A nanobody against Sphingomonas CutA

The binder covers a patch of the divalent-cation tolerance protein CutA, from Sphingomonas sp. Leaf33, where a helix ends and runs into a loop beside strands bearing aromatic and acidic side chains. Every structure and every binding outcome here is a computed prediction, and none has been measured.

Target sequence: MATIALVHVTFADAAEAERIGSTMIAERLAACVAIHPPCRSIYRWAGKVERGQEVPATFKTAGMRAERLRAAILRLHSFELPVIETVIAEVDAAVERWVGEAIS

Starting nanobody, numbered sequentially along the chain: EVQLAESGGGLVEPGGSLRLSCAASGRPISNMKVGWGRQAPGKQRELVATIRKLIGANYVDSVKGRFTISRDNAKNTVYLQMNSLKPEDTAVYYCNAADSEGRRAGGESWGQGTQVTVSS

In silico complex, binder last:
Amino acid sequence: MATIALVHVTFADAAEAERIGSTMIAERLAACVAIHPPCRSIYRWAGKVERGQEVPATFKTAGMRAERLRAAILRLHSFELPVIETVIAEVDAAVERWVGEAIS
Amino acid sequence: EVQLAESGGGLVEPGGSLRLSCAASGRPISNMKVGWGRQAPGKQRELVATIRKLIGANYVDSVKGRFTISRDNAKNTVYLQMNSLKPEDTAVYYCNAADSEGRRAGGESWGQGTQVTVSS
């Protein structure tokens, strides 16, 4: 059974998603990033319900690299409290190998 | 909108320490994401330390344990205490601020930079 890490995060806008996404690939912290269409977000912040638009993104990387990827995204992210989620996923061995090579 | 002026750079021996200061004006920094970037010769600028109100400080691995970011809201000033300096820390250091009064950041500003040189 082969595994990779999926790192989910939303960004303030498409420009931020592209900038940070490109950087994580260039630094070999992730093999790829899927930048999704903008979504509407509704959330409670400082006692008030706020509404806005966010851009979701999913990074794929190796399990052993996920912590470094998360920390790098956190350092660069514009939000005061970004929610960065890591999920371990089963994949074919060829996918695990490709991911491993992309971040080596 | 916010203006940033760095000071405290200089020449220091390996193993030594320096404290960088960044005086901010125009706006209070108390609810901003503030940080320090550096650019070594021939390299891209990298953020090495940031500090946020709710999650505190975050550091790149190469400086963790040696550098400490802090701020003094009364003086509207950001500091970078750099200890155990190494030759690879040689760079121009820039103060950085982004408006994050709400959940989301506003505009981003950078200072003009201060040179730090670590050599024997």

At the start, the binder's CDR1, CDR2 and nearby framework meet the target's helix and loop from R68 to E80, while CDR3 reaches the loop and the strand residues Y43, W45, Q53 and E54. Swaps always name binder residues, and the starting sequence is the initial working design.

The first design is I55R, in CDR2, where the isoleucine rests against the target's L74. For this swap, the model expects binding to fall. The arginine reaches target L74 and L81 and hydrogen-bonds to the P82 backbone, but it lies near target R70, and binder R104 loses its salt bridge to E54. Repulsion between like charges probably outweighs the added contacts.

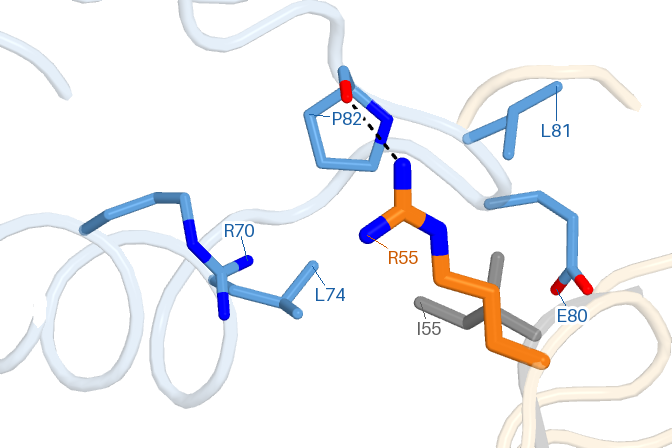
I55R near target R70, L74, L81 and P82, with the old side chain gray, the new one orange and target residues blue. Here and below, any dashes link polar atoms that lie close in one sampled model; some don't hold up in repeat predictions, and the text doesn't count them.

R103E changes a CDR3 arginine that lies against target Y43, W45 and F79, forms a salt bridge with E54 and pairs backbones with E80. With it, the predicted verdict is severe impairment. The model finds no reliable placement for the binder. Glutamate would face E54 with the same charge and cover less aromatic surface.

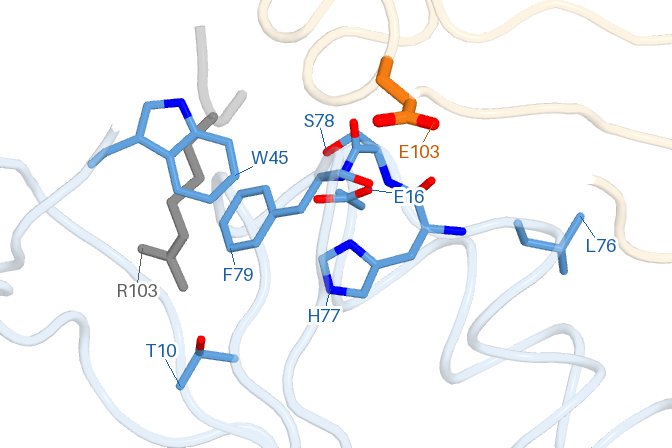
R103E laid onto the earlier design's pose, with target T10, W45, S78 and F79.

S100T replaces a CDR3 serine that only grazes target E80. Predicted binding is on par with that of the working design, and the swap is not kept. Threonine contacts and hydrogen-bonds to E80, and binder K33 and T50 gain contacts with the helix, but A105 loses its backbone bond to target S78. These changes may cancel.

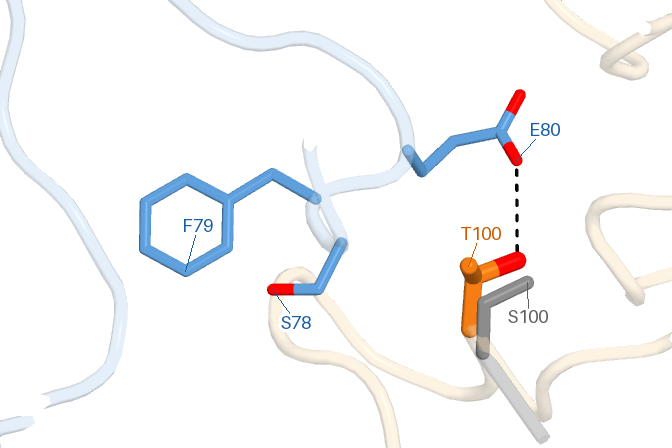
S100T beside target S78, F79 and E80.

R52W/N58A alters two CDR2 residues. R52 hydrogen-bonds to the backbone of target L74, H77 and F79 and leans on E80, while N58 touches R75. The model expects binding to fall sharply, and gives no dependable complex. Backbone carbonyls exposed at a helix end suit a positive hydrogen-bond donor, so losing the arginine is a plausible cause, though N58A may contribute.

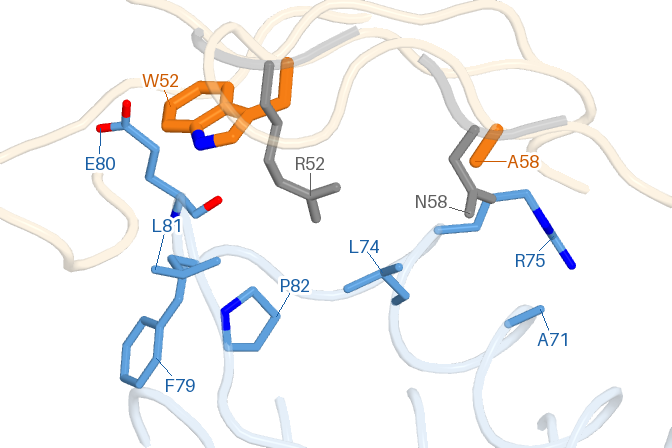
R52W/N58A with target L74, R75, F79 and E80.

R52K/R103I replaces both the arginine at the target's helix end and the one between its aromatic rings and E54. The predicted verdict is heavy impairment, again without a trustworthy pose. Lysine keeps the charge but lacks arginine's broad fan of donors, and isoleucine cannot form a salt bridge. Either swap could be responsible.

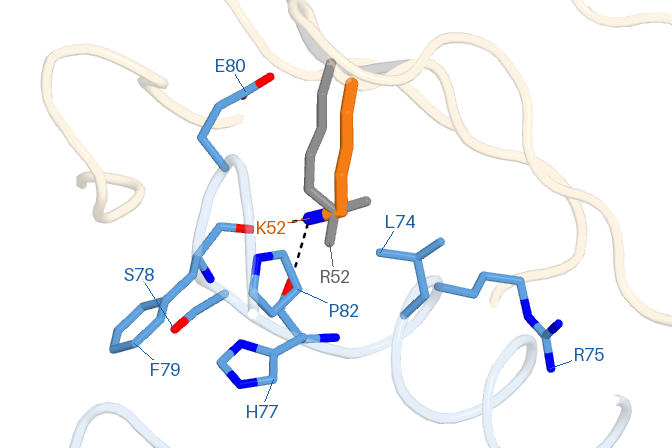
R52K among target L74, H77, F79 and E80.

In K53T/N58W, the old lysine bonds to target E80 through its backbone and the asparagine lies against R75. Predicted binding is far worse than that of the working design. Both new residues keep those contacts, yet the binder's framework loses its hold: L47 and V60 on target R75, and D61 on R68. The bulky tryptophan may push the framework away, though it is not tested alone.

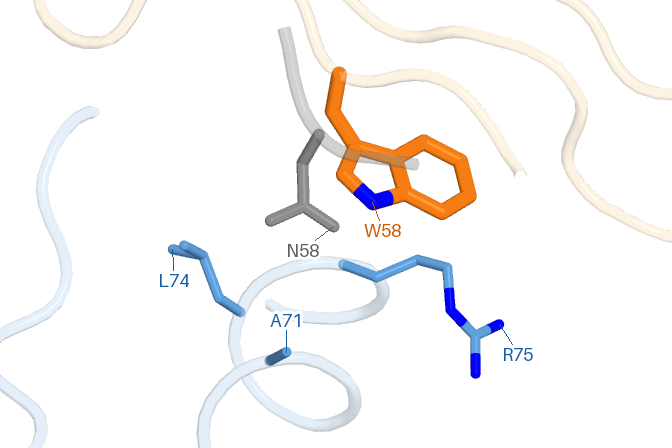
N58W next to target A71, L74 and R75.

I55V/E101K shortens the side chain touching target L74 and reverses the charge of a CDR3 residue with no lasting target contact. For this pair, the model expects binding to rise, and it becomes the working design. V55 settles against target L81 while binder N58 picks up L74, and K101 still has no steady partner. Valine may fit more snugly, or lysine may suit the acidic surroundings of target E80, and the two cannot be separated.

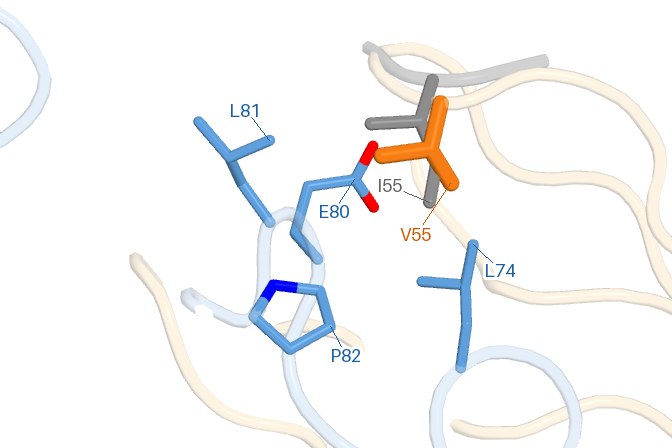
I55V with target L74, E80, L81 and P82.

N31T/V55A changes a CDR1 asparagine that brushes target E80 and the valine against L81. The predicted verdict is impairment. T31 makes no stable contact and A55 only skims L74 and E80, although binder R52 gains contact with L74. Alanine is probably too small to cover this hydrophobic spot, but N31T may share the cost.

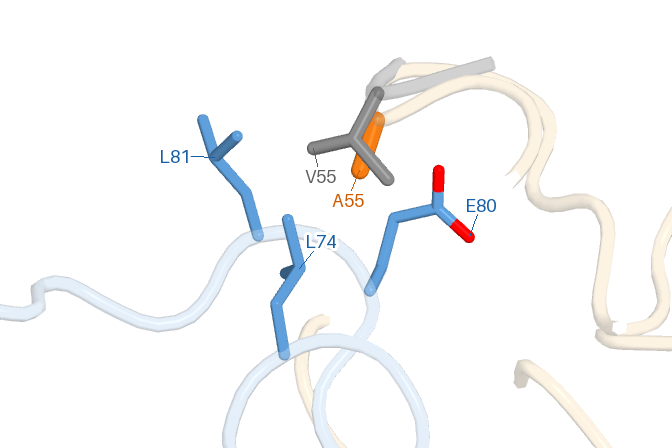
V55A facing target L74, E80 and L81.

R52Y, on its own, replaces the arginine bonded to the backbone of target L74, H77 and F79. Predicted binding falls far below that of the working design, with no convincing placement. This isolates position 52, and suggests that a neutral ring with one hydroxyl cannot satisfy the cluster of carbonyls.

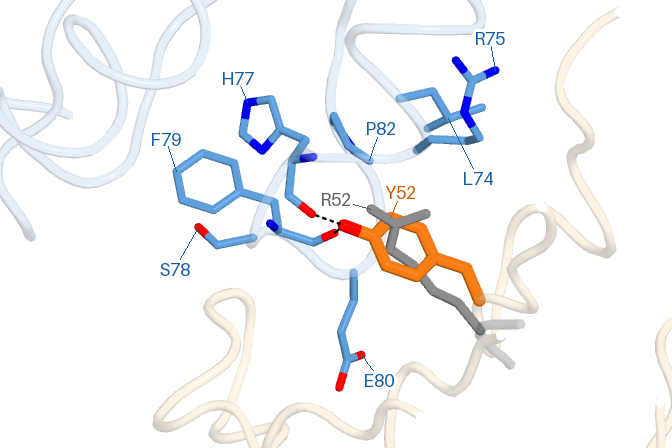
R52Y beside target L74, H77, F79 and E80.

R103G/R104V removes adjacent CDR3 arginines. R103 spans the target's aromatic patch and E54, while R104 bonds to the Q53 backbone and touches F79. The model expects a steep fall in binding. Neither replacement holds a target contact, and binder A105 leaves S78. K33 gains a bond to the target's L76 backbone, which apparently cannot make up for CDR3 letting go.

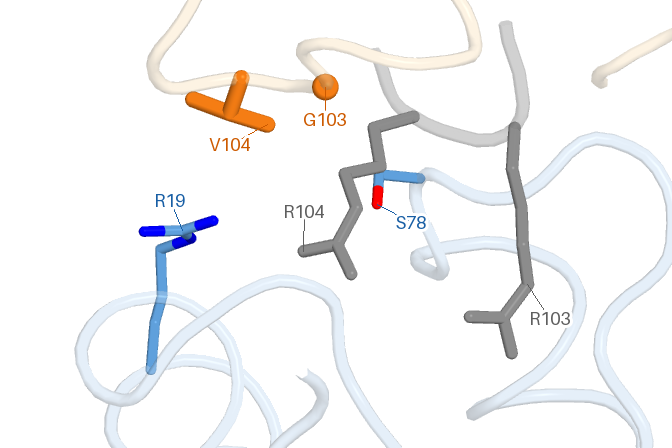
R103G/R104V, with the old binder laid onto the new pose and target R19 and S78 drawn.

K33L/R104F replaces the CDR1 lysine bonded to the backbone of target R75 and H77, along with the arginine at Q53 and F79. The predicted verdict is major impairment, and the binder's position becomes uncertain. Neither new side chain can donate a hydrogen bond, a likely cost at both sites.

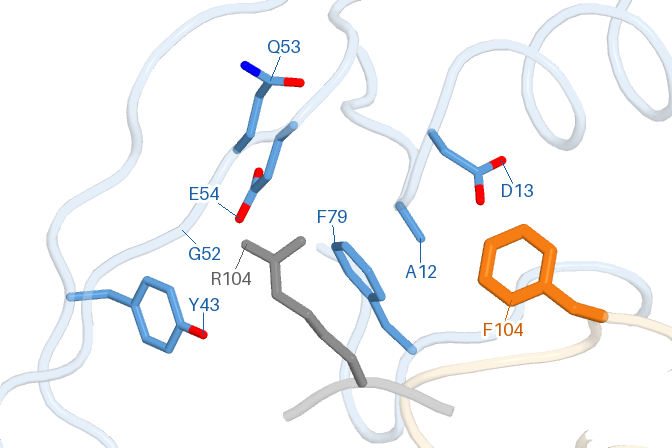
R104F laid onto the earlier design's pose, near target Y43, Q53, E54 and F79.

L54D/N58D changes a CDR2 leucine nestled against target W45, E80 and L81, and the asparagine against L74 and R75. Predicted binding is much worse than that of the working design, and no reliable complex emerges. Aspartate at 54 would put a negative charge on hydrophobic surface and beside E80, a likely problem, though the effect of N58D is unresolved.

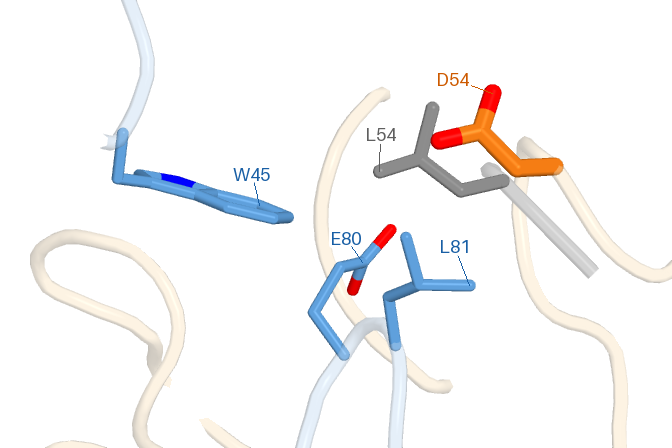
L54D with target W45, E80 and L81.

R52Q puts a neutral amide in place of the arginine bonded to the target's helix end. The model expects binding to drop greatly. Glutamine bonds to the backbone of target F79 and E80 but not L74 or H77. Despite some gains by binder K33, T50 and D61, both K53 and L54 lose their backbone bonds to E80, and V55 leaves L81. Arginine's reach and charge seem to position the rest of CDR2.

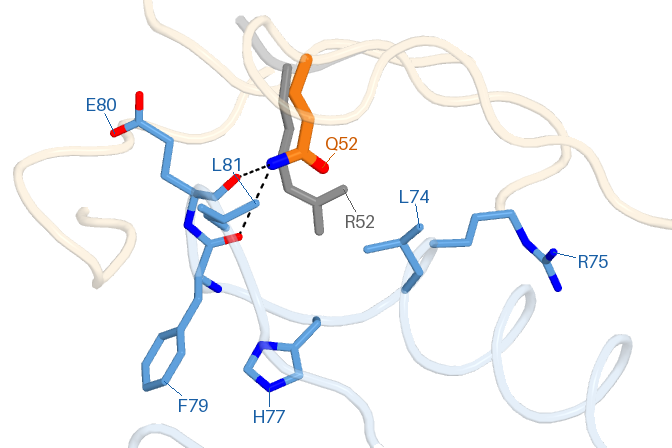
R52Q among target L74, H77, F79 and E80.

S100T/G102P changes the serine grazing target E80 and a CDR3 glycine whose backbone bonds to W45. The predicted verdict is improvement, and both swaps enter the working design. T100 hydrogen-bonds to E80, P102 rests on W45 and pairs backbones with L81, and binder K101 takes over the backbone pairing with E80 from R103. R103 gives up W45 but gains T10 and closer contact with E54, while R104 leaves F79. Since S100T alone made little difference in an earlier background, proline probably matters here, perhaps by stiffening the loop.

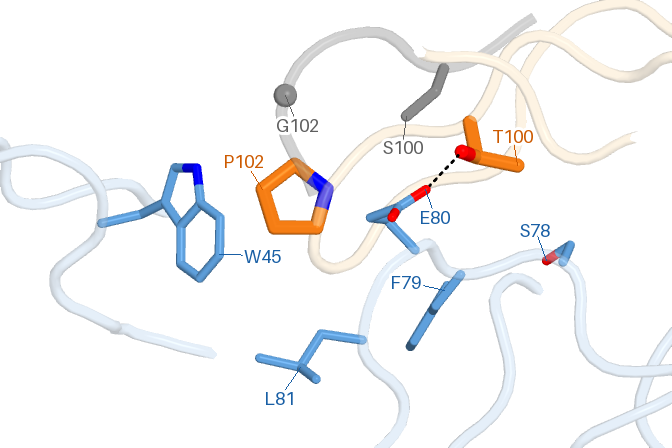
S100T/G102P, with the old binder laid onto the new pose, near target W45, F79, E80 and L81.

R103P replaces an arginine that now contacts target Y43 and F79, bridges to E54 and bonds to T10 and the L81 backbone. Predicted binding is far weaker than that of the working design. Proline only brushes target A12 and Y43, and binder K101 loses its backbone pairing with E80. Like the other replacements at 103, it lacks the length and positive charge that this site appears to need.

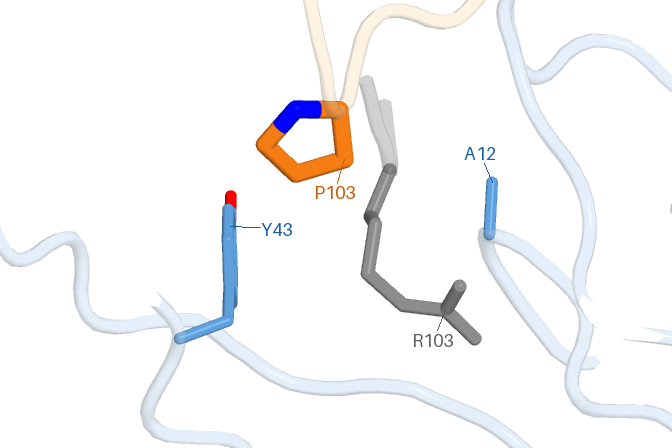
R103P, with the old binder laid onto the new pose, beside target A12 and Y43.

K33P/P102Y changes the lysine bonded to the backbone of target R75 and H77, and the proline at W45 and L81. The model expects a large fall in binding and cannot place the binder with confidence. Position 33 again loses its donor while CDR3 loses proline's constraint, and either loss might suffice.

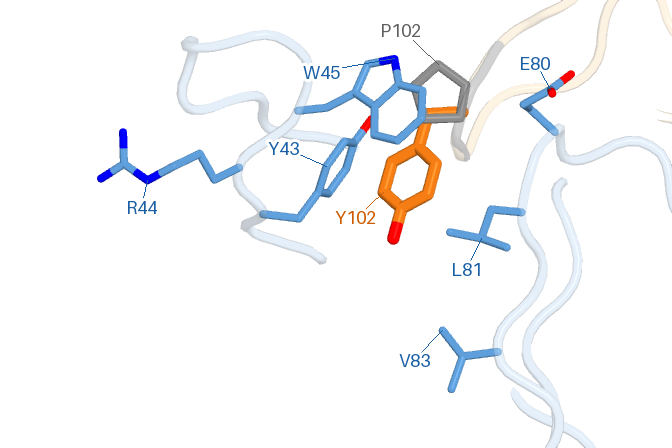
P102Y near target Y43, W45, E80 and L81.

R52H/K101R replaces the arginine at the target's helix end and the lysine whose backbone pairs with E80. The predicted verdict is severe impairment. R101 keeps that pairing, but H52 merely touches E80, without the backbone bonds, and binder N58 shifts from target L74 to the A71 backbone. Histidine, shorter and mostly neutral, is the likelier cause, in keeping with the other swaps at 52.

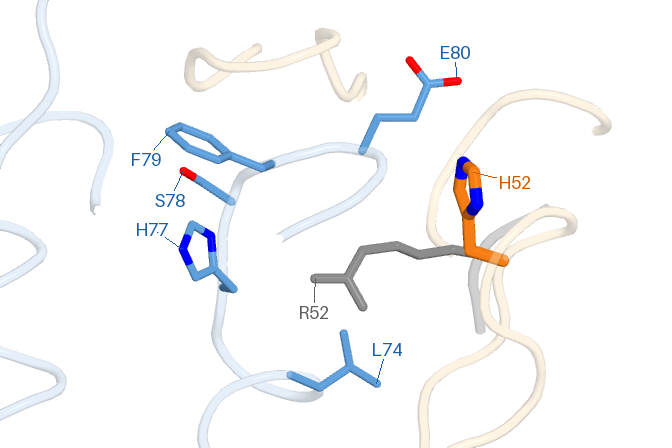
R52H with target L74, H77, F79 and E80.

A98L enlarges a CDR3 residue that has no persistent contact with the target. Predicted binding is better than that of the working design, and the swap is carried forward. Leucine reaches target S78, while binder R52 trades its backbone bond with H77 for one with E80 and comes against P82. The larger side chain probably fills spare space beside the target's loop.

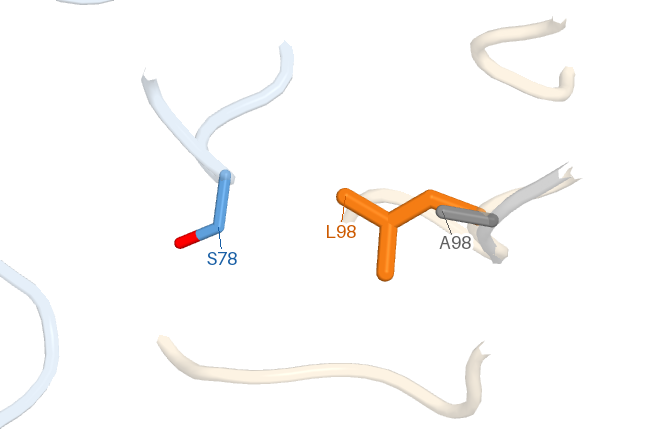
A98L next to target S78.

T100W/K101H changes the threonine against target F79 and E80, and the lysine paired with E80's backbone. The model expects binding to fall a long way. W100 moves to target W45, and H101 keeps the pairing while adding Y43 and a hydrogen bond to E50. CDR2 contacts shuffle, with R52 leaving P82, and binder P102 loses Y43. The contacts do not clearly explain so large a drop, though two rings may distort the loop.

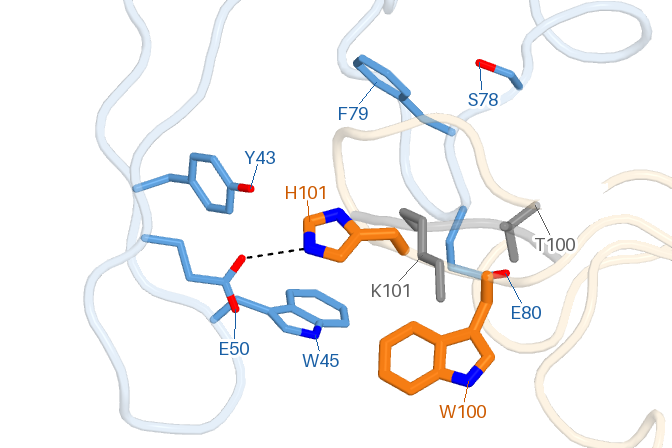
T100W/K101H among target Y43, W45, E50, F79 and E80.

The best design overall carries I55V/A98L/S100T/E101K/G102P. It has a confidently modelled interface and is predicted to bind far better than the start.

Final sequence: EVQLAESGGGLVEPGGSLRLSCAASGRPISNMKVGWGRQAPGKQRELVATIRKLVGANYVDSVKGRFTISRDNAKNTVYLQMNSLKPEDTAVYYCNALDTKPRRAGGESWGQGTQVTVSS

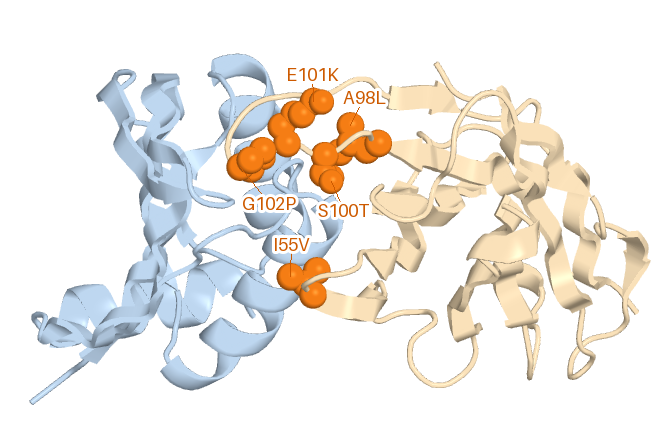
The whole final complex, with the target pale blue, the binder pale orange and side chains that differ from the start as orange spheres.

The predictions favor a binder anchored by two arginines. R52 supplies hydrogen bonds to the exposed backbone from target L74 to E80, and R103 lies against Y43 and F79 while forming a salt bridge with E54. Every design replacing either is predicted to bind far worse, including single swaps at each. A donor such as K33, facing the backbone of target R75 and H77, also looks worth keeping, although it is only changed alongside other residues.

Around these anchors, the predictions favor moderate, mostly hydrophobic side chains: leucine at 54 against target W45 and L81, valine at 55 near L74, leucine at 98 against S78, and proline at 102 against Y43 and W45. Threonine at 100 and lysine at 101 fit alongside target E80, without evidence that either helps alone. N58 and the framework's L47, V60 and D61 complete the contact along the target's helix. The changes to avoid are a positive charge at 55 near target R70, an acid at 103 and probably at 54, and, less certainly, alanine at 55 or bulky rings at 58 and 100 to 102.